# Nanobody variants against dTTP/UTP pyrophosphatase

The target is dTTP/UTP pyrophosphatase from Acetobacteraceae.

Target sequence: MHHSSFLLENSDFPITLASASPRRLQLLEQIGINPEKIVHPRINETPQKKELPRQYVQRLAQEKLSAGRELSLESPMILAADTVAAAGRRILNKTKDVKIAEKQLRLLSGRRHRVYTAVILYNAKTQRISSRLVCTIVHFSRLTDKQLFSYLETDEWKDKAGSYAIQGYAASFIKSINGSYSNVVGLPLFETAQLIRGQGLIP

Starting nanobody, numbered sequentially along the chain: QWQLVESGGGLVQAGGSLRLSCTASGFTVSDFLMGWYRQTAGNEREWVAYITRRGKTIYADSVKGRFTISRDNAKNTVYLQMNSLKPEDTAVYYCAAWDFSEGLESWGQGTPVTVSS

Predicted complex (target, then binder):
Amino acid sequence: MHHSSFLLENSDFPITLASASPRRLQLLEQIGINPEKIVHPRINETPQKKELPRQYVQRLAQEKLSAGRELSLESPMILAADTVAAAGRRILNKTKDVKIAEKQLRLLSGRRHRVYTAVILYNAKTQRISSRLVCTIVHFSRLTDKQLFSYLETDEWKDKAGSYAIQGYAASFIKSINGSYSNVVGLPLFETAQLIRGQGLIP
Amino acid sequence: QWQLVESGGGLVQAGGSLRLSCTASGFTVSDFLMGWYRQTAGNEREWVAYITRRGKTIYADSVKGRFTISRDNAKNTVYLQMNSLKPEDTAVYYCAAWDFSEGLESWGQGTPVTVSS
Repeated sequence: MHHSSFLLENSDFPITLASASPRRLQLLEQIGINPEKIVHPRINETPQKKELPRQYVQRLAQEKLSAGRELSLESPMILAADTVAAAGRRILNKTKDVKIAEKQLRLLSGRRHRVYTAVILYNAKTQRISSRLVCTIVHFSRLTDKQLFSYLETDEWKDKAGSYAIQGYAASFIKSINGSYSNVVGLPLFETAQLIRGQGLIP
Repeated sequence: QWQLVESGGGLVQAGGSLRLSCTASGFTVSDFLMGWYRQTAGNEREWVAYITRRGKTIYADSVKGRFTISRDNAKNTVYLQMNSLKPEDTAVYYCAAWDFSEGLESWGQGTPVTVSS
């Protein structure tokens, strides 16, 4: 009897994931990358004065990498990332407050907004940092009050950038995306795979 | 509809062992990422361990080698075997599950563990 495990089922990659996001672990597993170690870096995520969303996400990813390196000095490679949803210059932070979520969803209604992820890979052997900044445009349909309040009655929006999860009910509000679907979920898998391929770990 | 119920906590002397259980209803534990977290008063929850859908286990450095996460699909239950317990392991332990297809996460109400010196 043969099992169907011909993909990367049993591979352990010499990569530490420096992320508190369980979603990023799931996304990496989806493409057969099983980090040998996870650390949860703790950093100050307060935006700086006049900091643009793409500057913010790049800075946080770098800070998560730096904190992750301190937590895992023996790791041959460390992968860090940060993801933000933005309407123009406005960063749409995660929230559990239904009033803030309503405001965010009304701001997104009938508009295009951007999801940025900065992905950074540090190779301790070469001491090189490789990175990608990925932008995906998400276009919301105009939300009626009924749609908005019905969505807010779910738990789907809680602690999500922009107060929505593209994988769930909110998919019915999204007219189109231009870019990477996995980026909107939380880690751009094509660009992440390219960074890892650049280290000679996958073909 | 999703429910996670932790059990098995209690008082134990340093060096001792406990096994925590997390029984799920409304979903199948092997379909989702499952994890254990712990929390001391006045602090944020601290990650302890994950078990992935494919059964891969991953641990925080503070518990690696002492704790083992596992699951029993027939009982729809996730376990945390805690050996060589230290007073620093004293916390309320929470089981968690993530449904990424719905963008949801679910938590149990927690089971307290006290490790006395």

Every structure and outcome here comes from computation, and none reflects a measured affinity.

1. The first mutant combines Y50F in CDR2 with W98Y in CDR3, and it is a far poorer predicted binder. In the starting nanobody, Y50 lies against target P22, L25 and I38, while W98 rests on target P22. The changes remove a hydroxyl from one ring and shrink the other, but the mutant cannot be placed reliably on the target, so there are no new contacts to read. Neither change can be blamed alone, and the starting design remains the parent sequence.

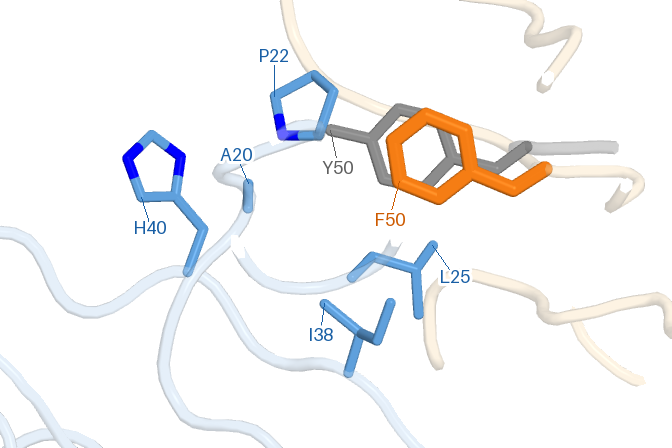
The Y50F change, with the old side chain in gray, the new one in orange, and target A20, P22, L25, I38 and H40 in blue. These views use one predicted model apiece and draw its polar contacts as dashes; the text counts only contacts that most of the models share.

2. With S101R in CDR3, computed binding goes up. The serine only grazes target Q167 and G168, and the much longer, positively charged arginine does no more. Elsewhere, binder L33 picks up target Q26, and binder R54 eases away from target E29. The contacts at position 101 do not explain the gain, but S101R joins the parent sequence.

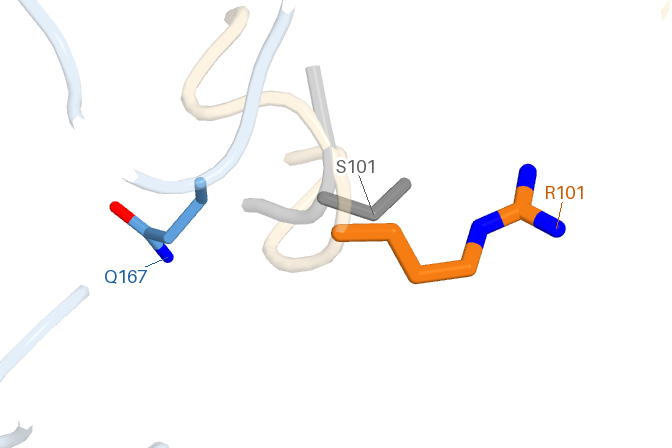
S101R beside target Q167.

3. R54S in CDR2 leaves predicted binding essentially unchanged. The arginine only brushes target E29, whereas the serine hydrogen-bonds to target N10 and E29 and also makes a backbone hydrogen bond to E29. Such polar contacts may do little more than replace bonds to water, which would account for the lack of benefit. The parent sequence keeps R54.

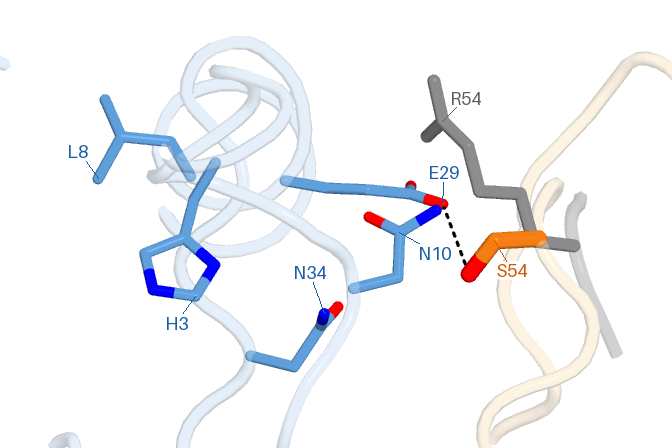
R54S with target H3, L8, N10, E29 and N34.

4. R54N puts a neutral amide at the same CDR2 position, and the modelled interaction stays about as strong. Like the arginine, the asparagine makes only glancing contact with target E29. Taken with the serine result, this suggests that the positive charge contributes little, despite the nearby glutamate. The change is not kept.

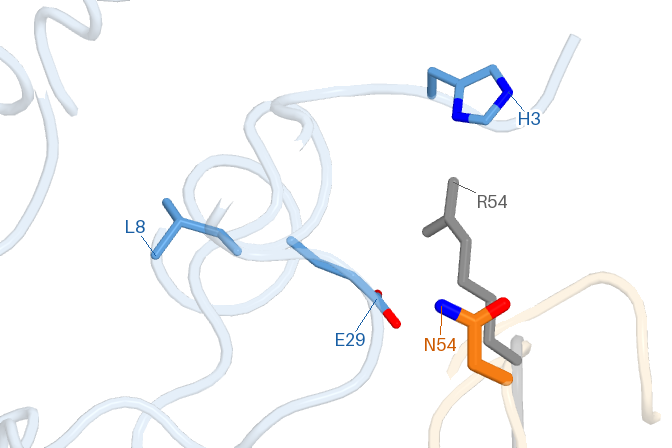
R54N near target H3, L8 and E29.

5. L33V in CDR1 sends computed binding sharply down. The leucine sits against P22, L25 and Q26 on a target helix, while the valine mutant yields no dependable model of the complex. Valine is also hydrophobic, but it is shorter and branches closer to the backbone, so it probably cannot reach far enough to fill this space. L33 stays.

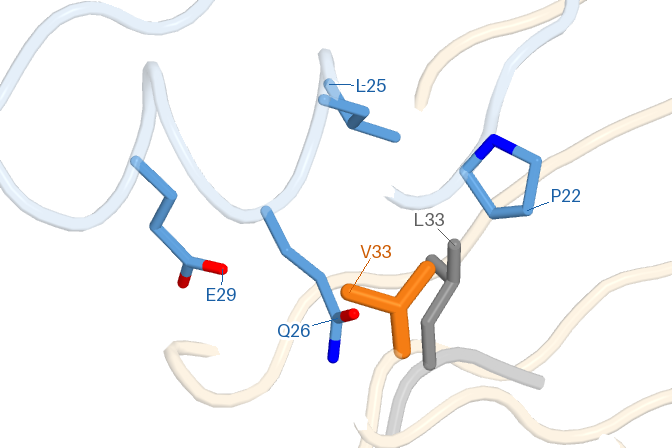
L33V with target P22, L25, Q26 and E29.

6. The T52Y mutant, altered in CDR2, is a much poorer predicted binder. The threonine hydrogen-bonds to target E29. Tyrosine gives up that bond and lays its ring against target L25, E29 and N34, while binder I58 loses its contact with target L25. The likely reading is that a bulky ring here disturbs its neighbour's packing as well as removing a polar interaction. The parent sequence retains T52.

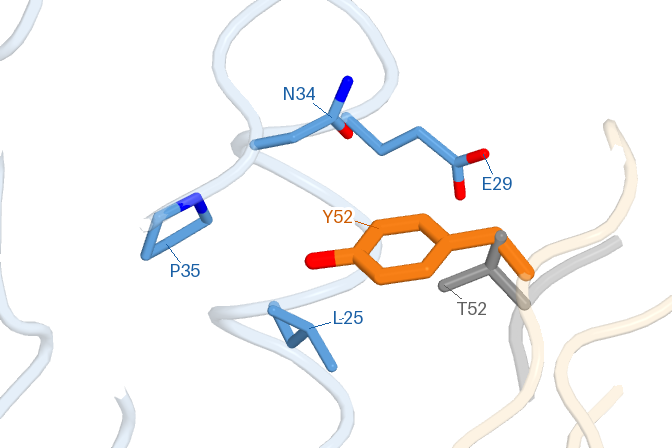
T52Y among target L25, E29, N34 and P35.

7. I58F in CDR2 comes together with R101Y in CDR3, and the modelled interaction gets stronger. Isoleucine at 58 touches target L25 and I38; phenylalanine keeps both and extends to target P35 and K37. Tyrosine at 101, like the arginine before it, only skims target Q167, and binder F100 loses a contact with target V185. Broader nonpolar coverage by F58 is a plausible source of the gain, although this mutant does not separate the changes. Both are carried forward.

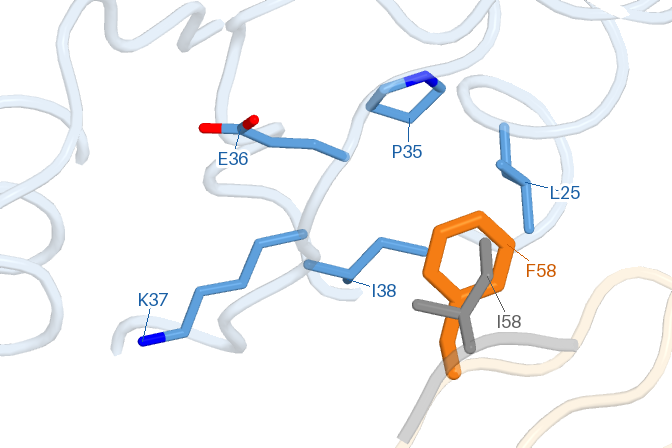
I58F with target L25, P35, E36, K37 and I38.

8. R54S is now made in the new parent sequence, and computed binding holds level. The serine replaces the arginine's faint contact with target E29 by a backbone hydrogen bond. In CDR3, F100 trades target Q30 for V185, and G103 gains a backbone hydrogen bond to target K160. These rearrangements bring no evident net advantage, so R54 remains.

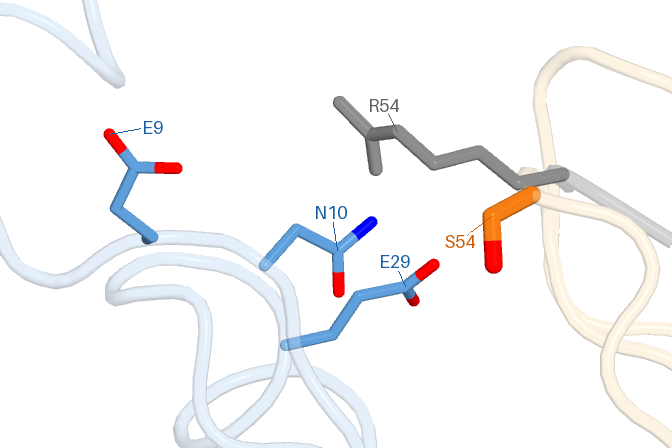
R54S alongside target E9, N10 and E29.

9. Y50F on its own gives a comparable predicted binder. In the parent sequence, this CDR2 tyrosine contacts target L25 and I38, and phenylalanine adds target A20 and P22. Binder W47 also reaches target A20, and binder R54 gains a salt bridge to target D12 and a contact with N34. Against that, the salt bridge from binder D61 to target K37 goes, as does the contact of binder F100 with target Q30. The hydroxyl appears dispensable on this largely nonpolar patch, but the change is not adopted.

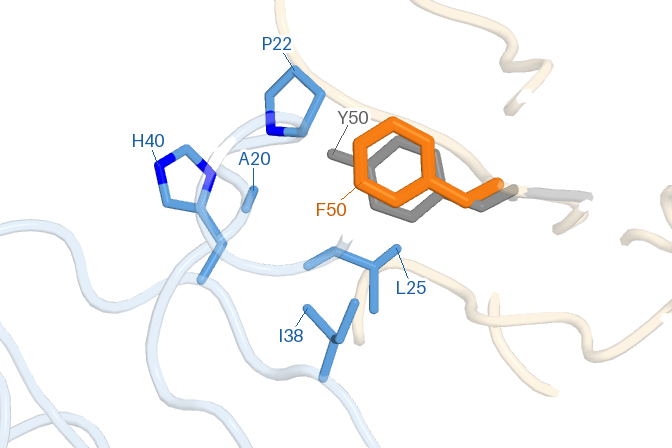
Y50F facing target A20, P22, L25, I38 and H40.

10. With R54Q in CDR2, predicted binding is about the same. The glutamine hydrogen-bonds to the backbone of target L8, in place of the arginine's marginal contact with target E29, and binder F100 loses target Q30. Arginine, serine, asparagine and glutamine all fare alike here, which suggests a peripheral position with a choice of polar partners and little dependence on any. The parent sequence is left as it is.

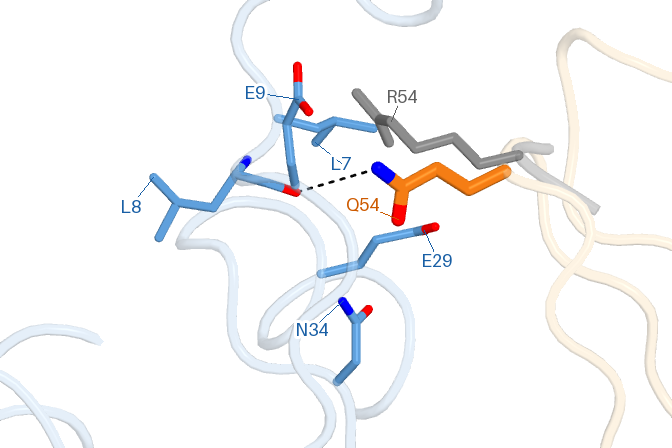
R54Q with target L7, L8, E9, E29 and N34.

11. W98F in CDR3 makes no appreciable difference to computed binding. Phenylalanine preserves both the contact with target P22 and the backbone hydrogen bond to target Q26, so a smaller ring seems sufficient to cover the proline. Binder G103 gains a backbone hydrogen bond to target K160, and binder F100 loses target Q30. W98 is retained. Since Y50F and W98F are each tolerated, the first mutant's large drop might reflect tyrosine at 98, the pairing of changes, or the earlier parent sequence.

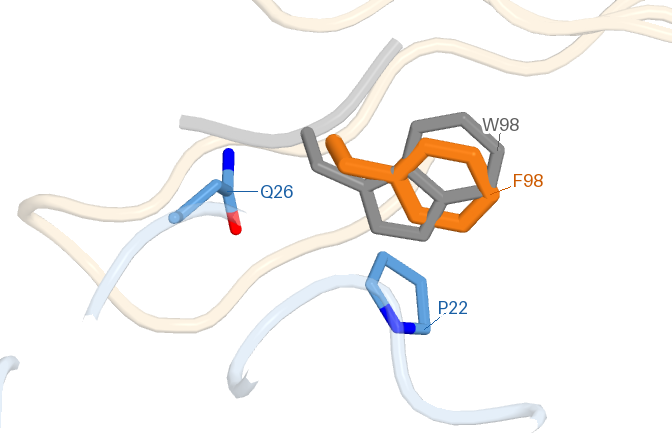
W98F next to target P22 and Q26.

12. D99N in CDR3 improves predicted binding. The aspartate only just reaches target Q26, and the asparagine has no consistent target contact, so the effect looks indirect. Binder R53 gains a salt bridge to target E29, binder F100 exchanges target Q30 for V185, and binder G103 gains a backbone hydrogen bond to target K160. The same CDR3 shifts accompany R54S in mutant 8 without benefit, leaving the salt bridge as the more distinctive feature. Removing the negative charge may free R53 to pair with the target, or ease repulsion from its acidic residues. D99N enters the parent sequence.

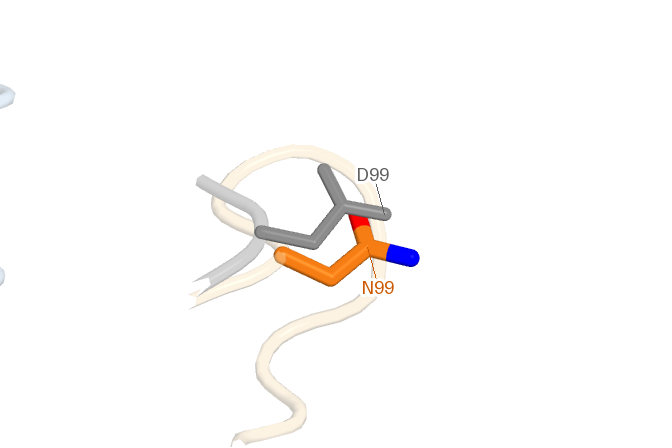
D99N, with no target residue near enough to be drawn.

13. When L33F in CDR1 is paired with F58L in CDR2, the modelled interaction gets much weaker. Phenylalanine at 33 meets target P22, L25 and Q26, just as leucine does, while leucine at 58 keeps target L25 and I38 but loses P35 and K37. Binder Y50 gains target P22, and binder T52 hydrogen-bonds to target E29. CDR3, however, loses the backbone hydrogen bonds from W98 to target Q26 and from G103 to target K160, along with the contact of L104 with target E156. Extra bulk at 33 may displace that loop, and reduced coverage at 58 may add to the cost, but their shares cannot be separated. Neither change is kept.

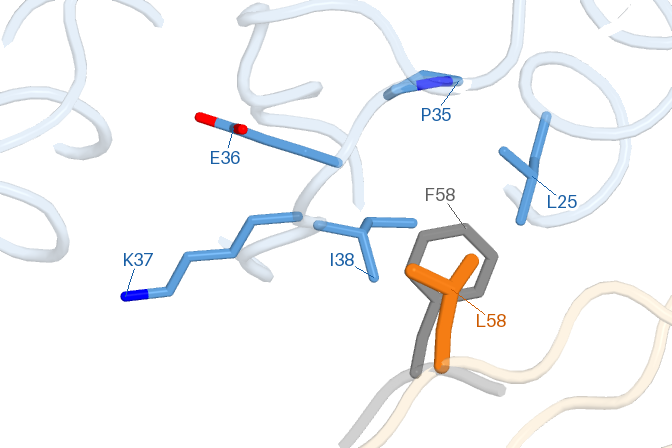
F58L with target L25, P35, E36, K37 and I38.

14. Y50V in CDR2 reduces predicted binding. The tyrosine spans target L25, I38 and H40, whereas valine scarcely reaches L25, and binder W98 loses its backbone hydrogen bond to target Q26. Given that phenylalanine is tolerated, the loss probably comes from removing the ring, for which a short, branched side chain is a poor substitute. Y50 stays.

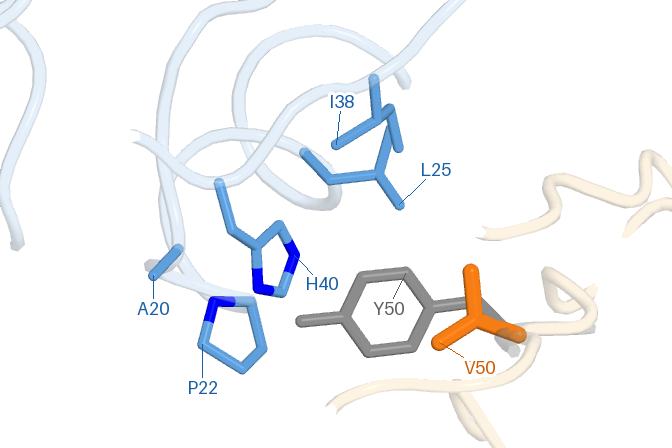
Y50V opposite target A20, P22, L25, I38 and H40.

15. Y50H in CDR2 together with E102R in CDR3 leaves computed binding roughly where it is. Histidine makes only light contact with target L25 and I38, giving up the tyrosine's closer packing. At 102, the glutamate hardly engages target E156, Q167 and G168, but arginine forms a salt bridge with E156 and lies against target G168 and Y169. A favorable charge reversal may be offsetting a loss at 50, or both changes may be nearly neutral. Neither is carried forward.

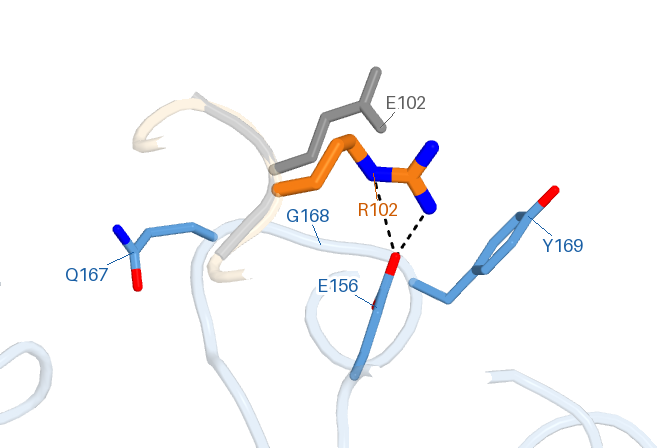
E102R with target E156, Q167, G168 and Y169.

The best design overall is mutant 12, which differs from the start by I58F, D99N and S101Y. It is a far better predicted binder than the starting nanobody, and its interface is modelled with confidence.

Final sequence: QWQLVESGGGLVQAGGSLRLSCTASGFTVSDFLMGWYRQTAGNEREWVAYITRRGKTFYADSVKGRFTISRDNAKNTVYLQMNSLKPEDTAVYYCAAWNFYEGLESWGQGTPVTVSS

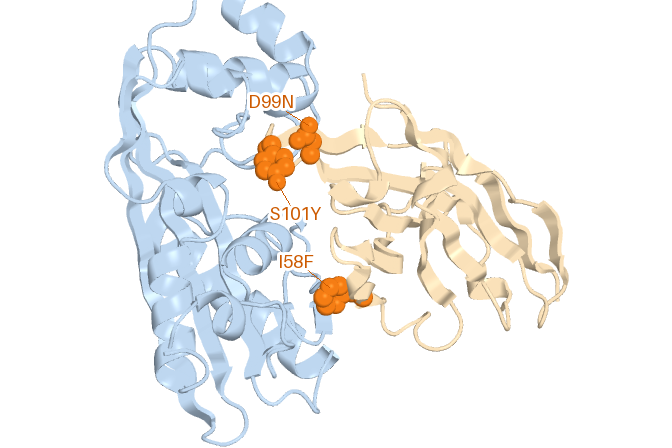
The whole final complex, with the target in pale blue, the binder in pale orange, and the side chains that differ from the start as orange spheres.

The predictions favor a binder that covers target P22, L25 and Q26 on the helix, and I38 on the nearby strand, with closely fitted nonpolar side chains. On the nanobody, that means leucine at 33, tyrosine or phenylalanine at 50, and tryptophan or phenylalanine at 98. Phenylalanine at 58 extends the patch to target P35 and K37, although its apparent benefit is seen only alongside Y101. Framework W47 covers target I38 and H40, while F100 in CDR3 lies against target Q26, L27 and V185.

Around this core, the best model has salt bridges from binder R53, K56 and D61 to target E29, D12 and K37, respectively, and backbone hydrogen bonds from CDR3 to target Q26, K160 and Q167. Those charged binder positions, like W47 and F100, are never varied, so their importance is inferred from contacts alone. Neutral asparagine is favored over aspartate at binder position 99, and position 54 accepts every polar side chain tried.

The predictions argue against shortening binder position 33 or 50 to valine, replacing the small, hydrogen-bonding T52 with a bulky tyrosine, and combining Y50F with W98Y or L33F with F58L, at least in the parent sequences where each is tried. For computed binding to this target, side-chain fit around the helix appears to matter more than extra hydrogen bonds at the rim.